# Point mutations in a minibinder against Holospora Hda

## The starting design

The starting design was a helical minibinder of 67 residues, modelled against the DnaA regulatory inactivator Hda from Holospora.

Target sequence: MIYTHPVLPLFWNPLLDNDSFCVGQSNVHAFEWIQKEKWPCQHVNIYGPKDSGKTHLGMLWAKKHNAVWLPCAHASFVNTKGKYVLDISSCSFNEQDILGFLEEIRESGSSCLWLSALPLHLYCSYPALRSRVIAFLCIQIQEPDDVLLLKVLKKAFYDVGFIVYPQILDFLVKRMDRSFSSIRTIVEKVHEYTLKHHANLSISVVKAALNWKNDCGM

Starting binder sequence: GFREIEKAAGIAAKYMKEQVDSGEKSFEDAKREKLKEVEKIENPEEREFAEFMLWSVYELLKRAKER

Co-folded model of the target and the binder:
Amino acid sequence: MIYTHPVLPLFWNPLLDNDSFCVGQSNVHAFEWIQKEKWPCQHVNIYGPKDSGKTHLGMLWAKKHNAVWLPCAHASFVNTKGKYVLDISSCSFNEQDILGFLEEIRESGSSCLWLSALPLHLYCSYPALRSRVIAFLCIQIQEPDDVLLLKVLKKAFYDVGFIVYPQILDFLVKRMDRSFSSIRTIVEKVHEYTLKHHANLSISVVKAALNWKNDCGM
Amino acid sequence: GFREIEKAAGIAAKYMKEQVDSGEKSFEDAKREKLKEVEKIENPEEREFAEFMLWSVYELLKRAKER
Repeated sequence: MIYTHPVLPLFWNPLLDNDSFCVGQSNVHAFEWIQKEKWPCQHVNIYGPKDSGKTHLGMLWAKKHNAVWLPCAHASFVNTKGKYVLDISSCSFNEQDILGFLEEIRESGSSCLWLSALPLHLYCSYPALRSRVIAFLCIQIQEPDDVLLLKVLKKAFYDVGFIVYPQILDFLVKRMDRSFSSIRTIVEKVHEYTLKHHANLSISVVKAALNWKNDCGM
Repeated sequence: GFREIEKAAGIAAKYMKEQVDSGEKSFEDAKREKLKEVEKIENPEEREFAEFMLWSVYELLKRAKER
């Protein structure tokens, strides 16, 4: 059953869609790997800071391949050849369980995408696990640069019905926190403000919507 | 956030398995109950992710039962 309930702001095009994902220098290598039809290896570790787009990339890969997003690394979840996603920031890191899980992935011919804040081998104290994990393909996602933030910001406004002048986009990119969650917040607040006040988009409207009324050069 | 949704999915998986193993609910009934909770999530990206996590939990439990 498709849920069609319109929700404010419901036109927020999900970042979890292939066409919605903005590629930049910080994430291009990770994006290329999750787009491959087949990996030459069973394990890929994508790591990077909070709000760097790791969850979105994991979702893209999972949707493309019908991968199961696991709540934790247990061998019992791997009984047939399949594809899996595991975000170790969301579950306990039990090294014996992970060793068993790795054996089932190997035996079944499965694949696993691992999401983490740091390279996985840095979480390993057990030598047998570390030696297996260090062979994973590790791909770093970095903080987004201004070019990528501008692309994502422009798309986020477009998705809620705004075509935004470059001057407004530049104003925002130079003053915002450098994270994708900041973009969602900015667009939501600006969108809600314009609807409530029947306002056209402008720098003054943006300042009002975001409560950026300080006097330090703005 | 996404991390909290991932943790909640693990708890939901255990709960759903216990309900089905006891015979109180089918997998479809348990999924439908959790979907009602997911629909209450205000942030649309978080709601979309939670829906996918619920699908993953359902698939995991269904595969486990078929064995």

The binder met the target mainly through its third helix. At one end of that helix, E45 and E48 formed salt bridges with target R184 and K63, respectively. In the middle, F49, F52, M53 and S56 gathered around target W69, and farther along, L60 lay against a nonpolar patch that included target F77. The first helix added contacts from F2, E6 and K7.

All structures were computed, and the effect of each mutation was inferred from a prediction rather than measured.

## M53N

Judged against the starting design, which served as the first running best, M53N greatly diminished predicted binding. M53, in binder helix 3, had rested against target W69, and with asparagine there the binder could not be placed reliably. Methionine offers a flexible, nonpolar surface to an indole ring. The shorter, polar amide probably lost that fit and was costly to shield from water. M53 was retained.

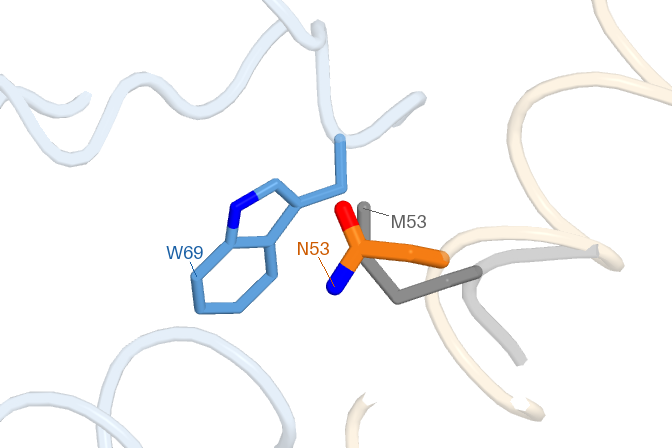
Binder mutation M53N beside target W69, with the old side chain in gray, the new one in orange and target residues in blue. The close-ups each come from a single predicted structure, whose polar contacts are dashed; the description keeps to bonds found in a majority of the models.

## E48Q

E48Q was examined next, and the prediction was reduced binding. E48, early in binder helix 3, had lain against target P14 and L16 while pairing with target K63. The glutamine design yielded no dependable arrangement and was set aside. Because glutamine keeps nearly the shape of glutamate but lacks its charge, the salt bridge was the likely loss.

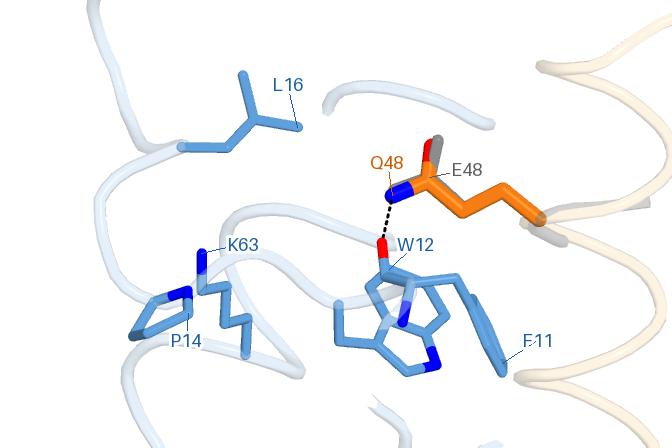
Binder mutation E48Q with target P14, L16 and K63.

## F52K

With F52K, affinity for the target was expected to fall sharply. The phenyl ring, midway along binder helix 3, had been surrounded by target M59, A62, K63 and W69. The lysine design had no well-defined binding mode and was dropped. It would presumably have put a positive charge into a largely nonpolar site, close to the like charge of target K63.

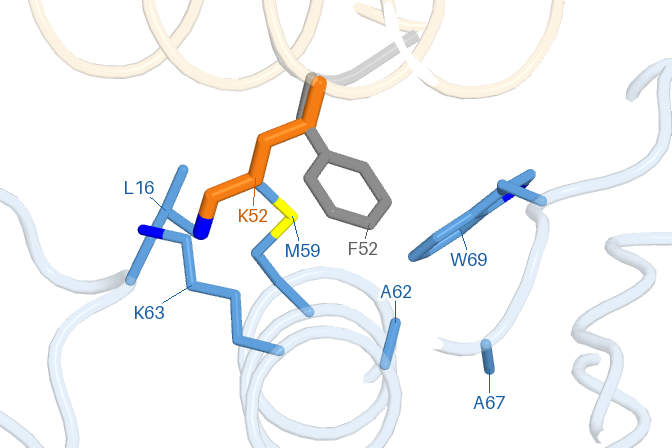
Binder mutation F52K, overlaid on the earlier design's pose, with target M59, A62, K63 and W69.

## F52R

The predicted effect of F52R on binding, relative to the running best, was a large reduction. Again the position of the binder was uncertain. Arginine has a flat guanidinium group that can stack on tryptophan, but this apparently could not substitute for a neutral ring beside target M59 and W69. F52 stayed.

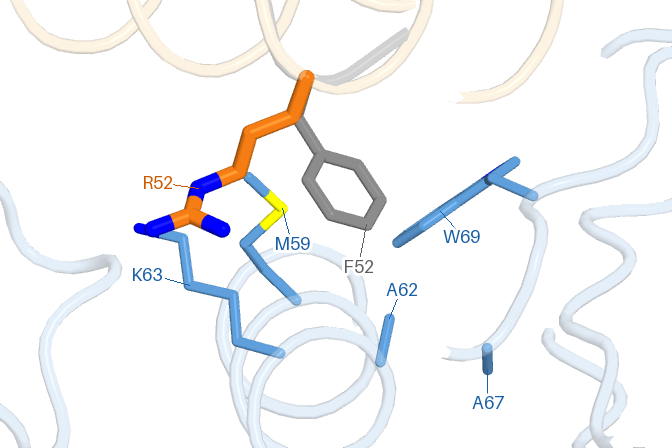
Binder mutation F52R, overlaid on the earlier design's pose, with target M59, A62, K63 and W69.

## F2H

For F2H, modelled binding to the target was lower. F2, at the start of binder helix 1, had leaned on target T55, whereas the histidine design gave no trustworthy complex. A smaller, more polar ring may have been a poorer cover for the threonine methyl group. The mutation was not kept.

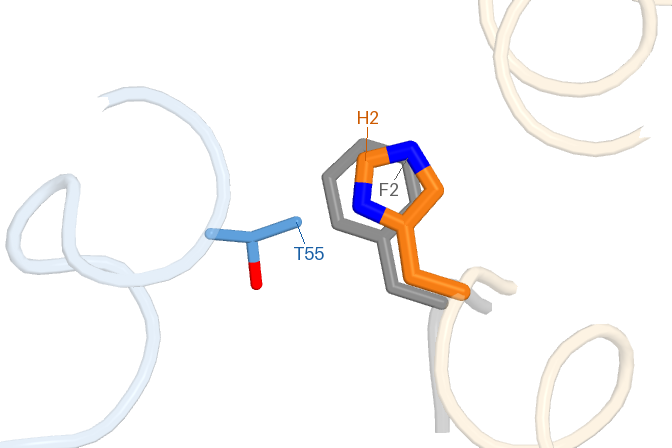
Binder mutation F2H beside target T55.

## E39R

For the E39R design, binding was expected to be on par with that of the running best. Position 39 lay in binder helix 2, where neither side chain made lasting contact with the target. The charge reversal probably had little to act on, and E39 remained.

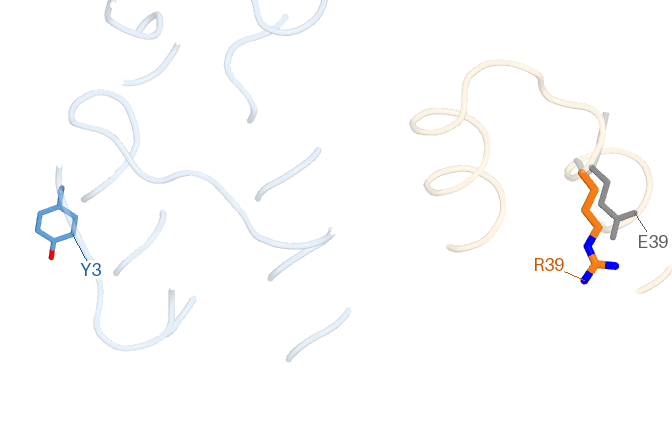
Binder mutation E39R with target Y3.

## E6M

Compared with the running best, E6M conferred no appreciable change in predicted binding. E6, in binder helix 1, had formed hydrogen bonds to target W69 and S90, but it also sat near the negative charge of target D87. Methionine touched the same residues with neither the hydrogen bonds nor the repulsion, so the loss and the relief may have cancelled. It was not adopted.

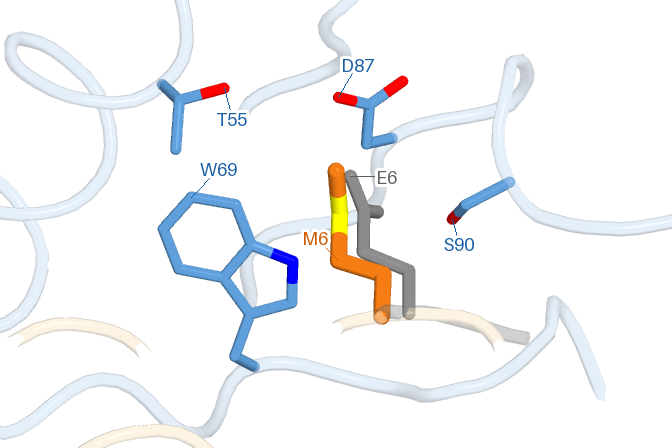
Binder mutation E6M with target W69, D87 and S90.

## E6G

When E6G was assessed, the prediction was essentially unaltered binding. Glycine gave up the glutamate's hydrogen bonds and packing and only grazed target S90, while also removing the charge near target D87. Together with E6M, this suggested that the side chain at binder position 6 contributed little on balance. The starting design remained the running best.

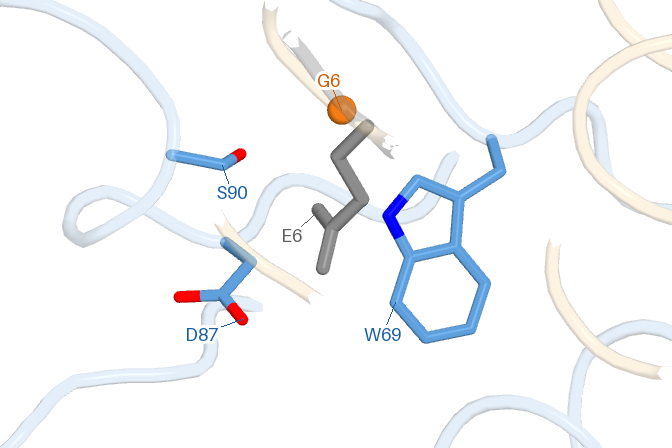
Binder mutation E6G with target W69, D87 and S90.

## A13Y

With A13Y, affinity was predicted to increase greatly. Alanine at this position in binder helix 1 had made no consistent contact, but tyrosine reached target F77. Contacts also appeared along binder helix 3, where W55 met target N66 and R63 formed a hydrogen bond to target Y84. The larger ring plausibly helped to bury target F77, extending the nonpolar patch that binder L60 already covered. This design became the running best.

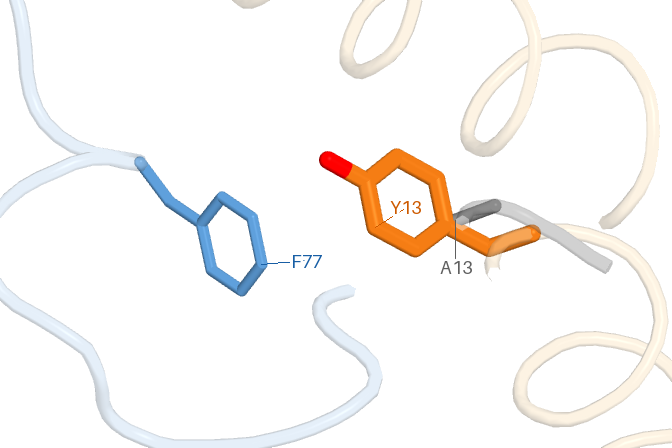
Binder mutation A13Y beside target F77.

## R63T

The computed effect of R63T, judged against the running best that now carried A13Y, was neutral. R63, late in binder helix 3, had touched target N79 and formed hydrogen bonds to target Y84 and the backbone of target F77. The shorter threonine merely brushed target N79. Polar contacts at an interface rim compete with water, which may explain why these were dispensable. R63 was left in place.

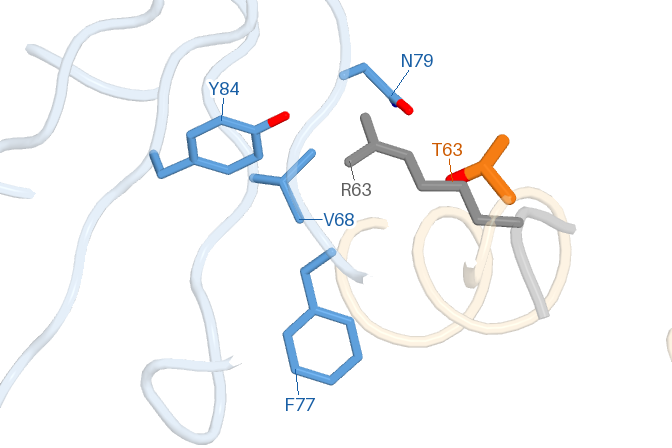
Binder mutation R63T with target F77, N79 and Y84.

## L60P

For L60P, predicted binding was far lower. L60 had nestled against target V68, L70, P71 and F77, and the proline design could not be positioned with any certainty. Proline lacks both the reach of leucine and the backbone NH needed for helical hydrogen bonding. It probably uncovered the patch and distorted binder helix 3, although the two effects could not be separated. The mutation was rejected.

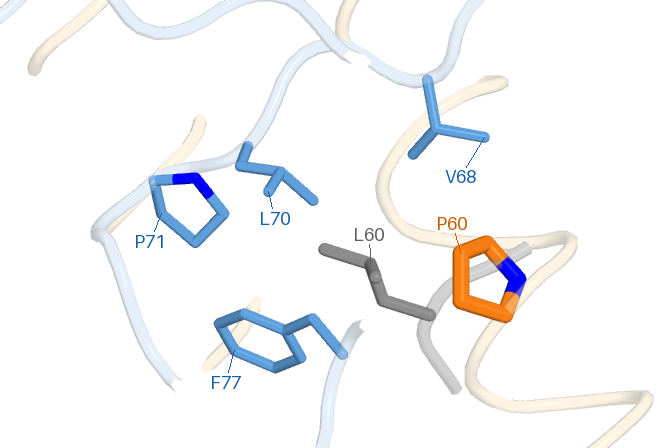
Binder mutation L60P, overlaid on the earlier design's pose, with target V68, L70, P71 and F77.

## E45R

The E45R design was expected to bind about as well as the running best. In that background, E45, near the start of binder helix 3, lay against target L15 and L16 without its earlier salt bridge to target R184. Arginine stayed against target L15 and formed a hydrogen bond to its backbone. This edge position seemed to accept a long side chain of either charge, and the mutation was not carried forward.

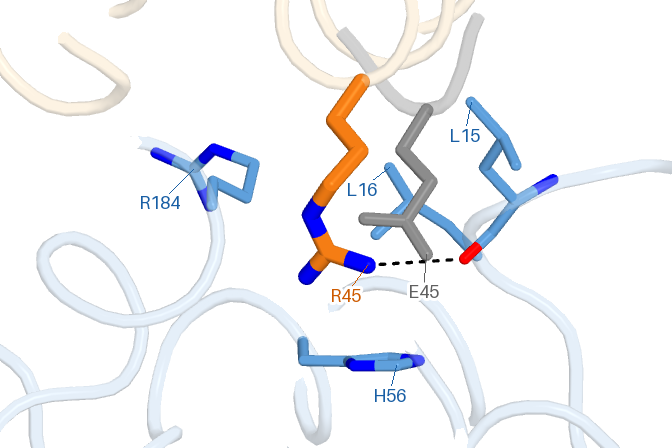
Binder mutation E45R with target L15, L16 and R184.

## E48R

Judged against the running best, E48R diminished modelled binding. Binder E48 had fitted against target P14, L15 and L16, forming hydrogen bonds to the backbone of those leucines and a salt bridge with target K63. Arginine held no stable contact and the binder shifted, separating its E45 from target L15 and its F52 from target M59. As with E48Q, the result pointed to a need for a carboxylate, which can both accept backbone hydrogen bonds and pair with lysine. E48 was kept.

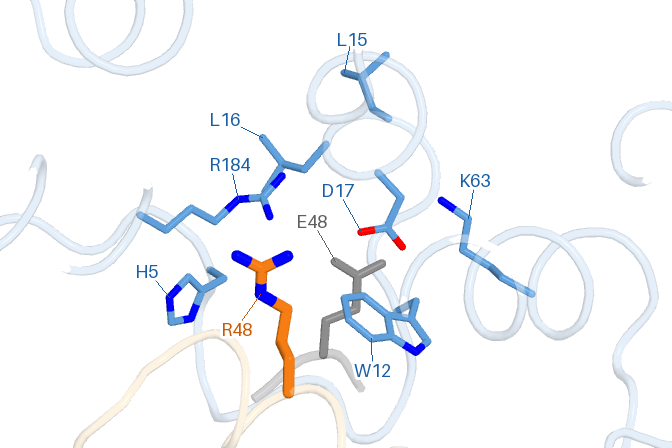
Binder mutation E48R with target L15, L16 and K63.

## F52Y

F52Y was examined, and the prediction was enhanced binding. Tyrosine preserved the ring's contacts with target M59, A62, K63 and W69 and added hydrogen bonds to the backbone of target A62 and A67. Unlike lysine or arginine, it apparently satisfied polar groups at the edge of the site while still filling it with a neutral aromatic ring. A13Y+F52Y became the running best.

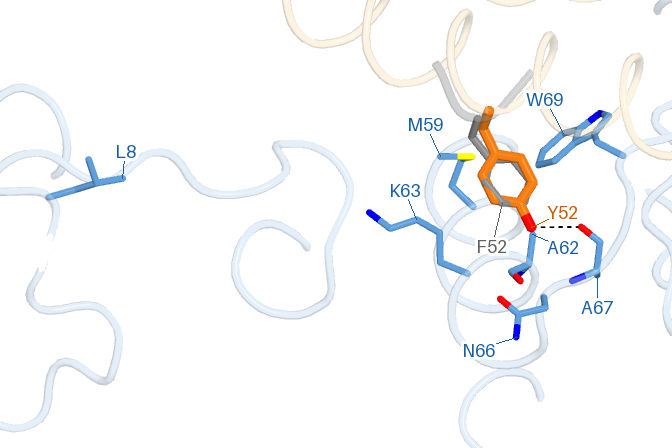
Binder mutation F52Y with target M59, A62, K63, A67 and W69.

## R3E

With R3E, affinity was expected to stay about where it was. R3, in binder helix 1, had rested on target S89 and S90, whereas glutamate only skimmed these serines and target K50. Elsewhere, binder N43 gained a hydrogen bond to target E188. These peripheral changes were probably small or offsetting, and R3 was retained.

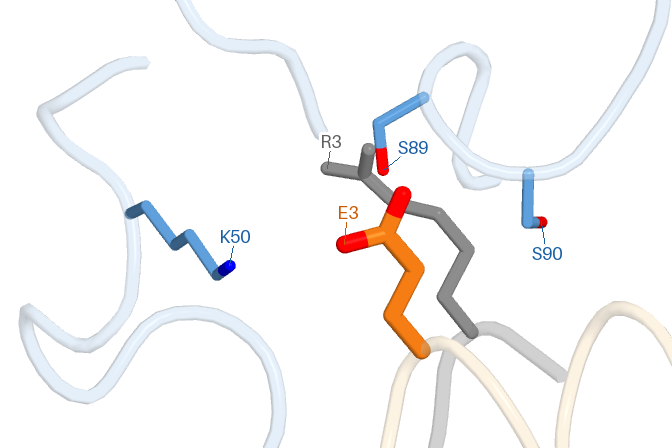
Binder mutation R3E with target K50, S89 and S90.

## W55V

The effect of W55V on predicted binding was neutral. W55, in binder helix 3, had touched target V68, and valine made no persistent contact. Meanwhile, binder R63 gained a hydrogen bond to target N79, and binder R67 came against target S76. Either the tryptophan contributed little despite its size, or the new contacts compensated. The running best was unchanged.

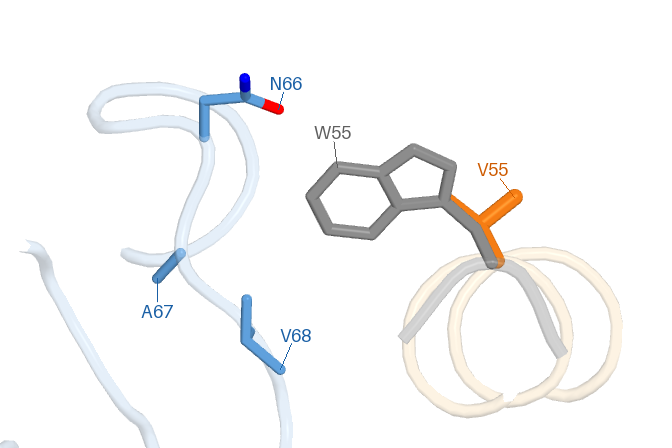
Binder mutation W55V with target N66, A67 and V68.

## K7R

For K7R, computed binding held steady. Both side chains extended from binder helix 1 to lie against target S90. The exchange preserved a long, positively charged residue and added no interaction, which was consistent with the outcome. K7 stayed.

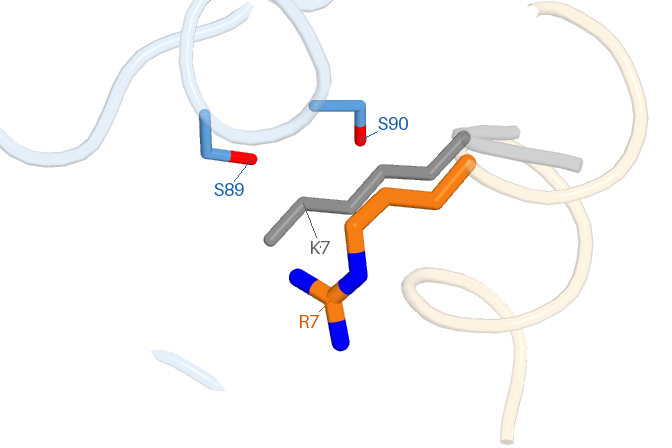
Binder mutation K7R with target S89 and S90.

## F27L

For the F27L design, binding was expected to be stronger than that of the running best. Neither residue at this position in binder helix 2 engaged the target consistently. Elsewhere, binder K7 parted from target S90, and binder R63 lost its contact with target N79 and its hydrogen bond to the backbone of target F77. The contacts did not explain the gain, although altered packing within the binder was one possibility. F27L was carried forward.

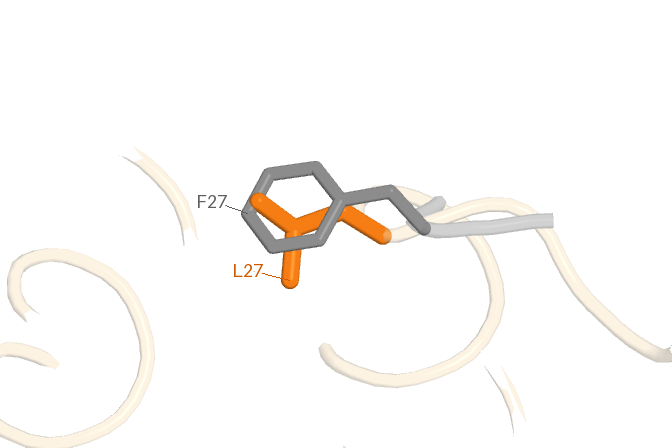
Binder mutation F27L, with no target residue near enough to be drawn.

## The final design

The best design overall was A13Y+F27L+F52Y. Its interface was modelled with confidence, and its predicted binding was far better than that of the starting design.

Final binder sequence: GFREIEKAAGIAYKYMKEQVDSGEKSLEDAKREKLKEVEKIENPEEREFAEYMLWSVYELLKRAKER

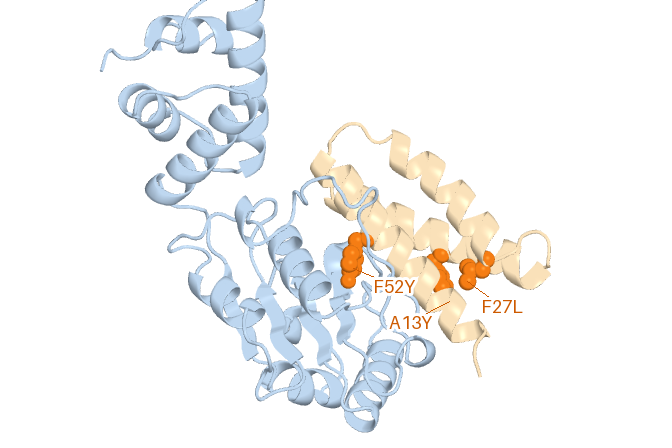
The final complex, with the target in pale blue, the binder in pale orange and the side chains changed by A13Y+F27L+F52Y as orange spheres.

## What the predictions favored against Hda

The predictions favored a helix that covered the nonpolar surface around target M59 and W69. Binder position 52 did best with tyrosine, whose ring filled the site while its hydroxyl could reach the target backbone, and position 53 preferred methionine to a short polar residue. Binder F49 and S56 also contacted target W69 but were not varied.

On one side of this center, the patch around target F77 suited leucine at binder position 60 and tyrosine at 13. On the other, target K63 and the backbone of target L15 and L16 called for glutamate at binder position 48. Phenylalanine was preferred to histidine at binder position 2, against target T55, and leucine to phenylalanine at binder position 27, outside the interface.

The binder changes to avoid, according to the predictions, were a positive charge at 52, more polar replacements at 2 or 53, loss of the negative charge at 48, and proline at 60 within the main binding helix. Positions 3, 6, 7, 39, 45, 55 and 63 tolerated the mutations tried, so a contact visible in a model did not necessarily carry predicted affinity.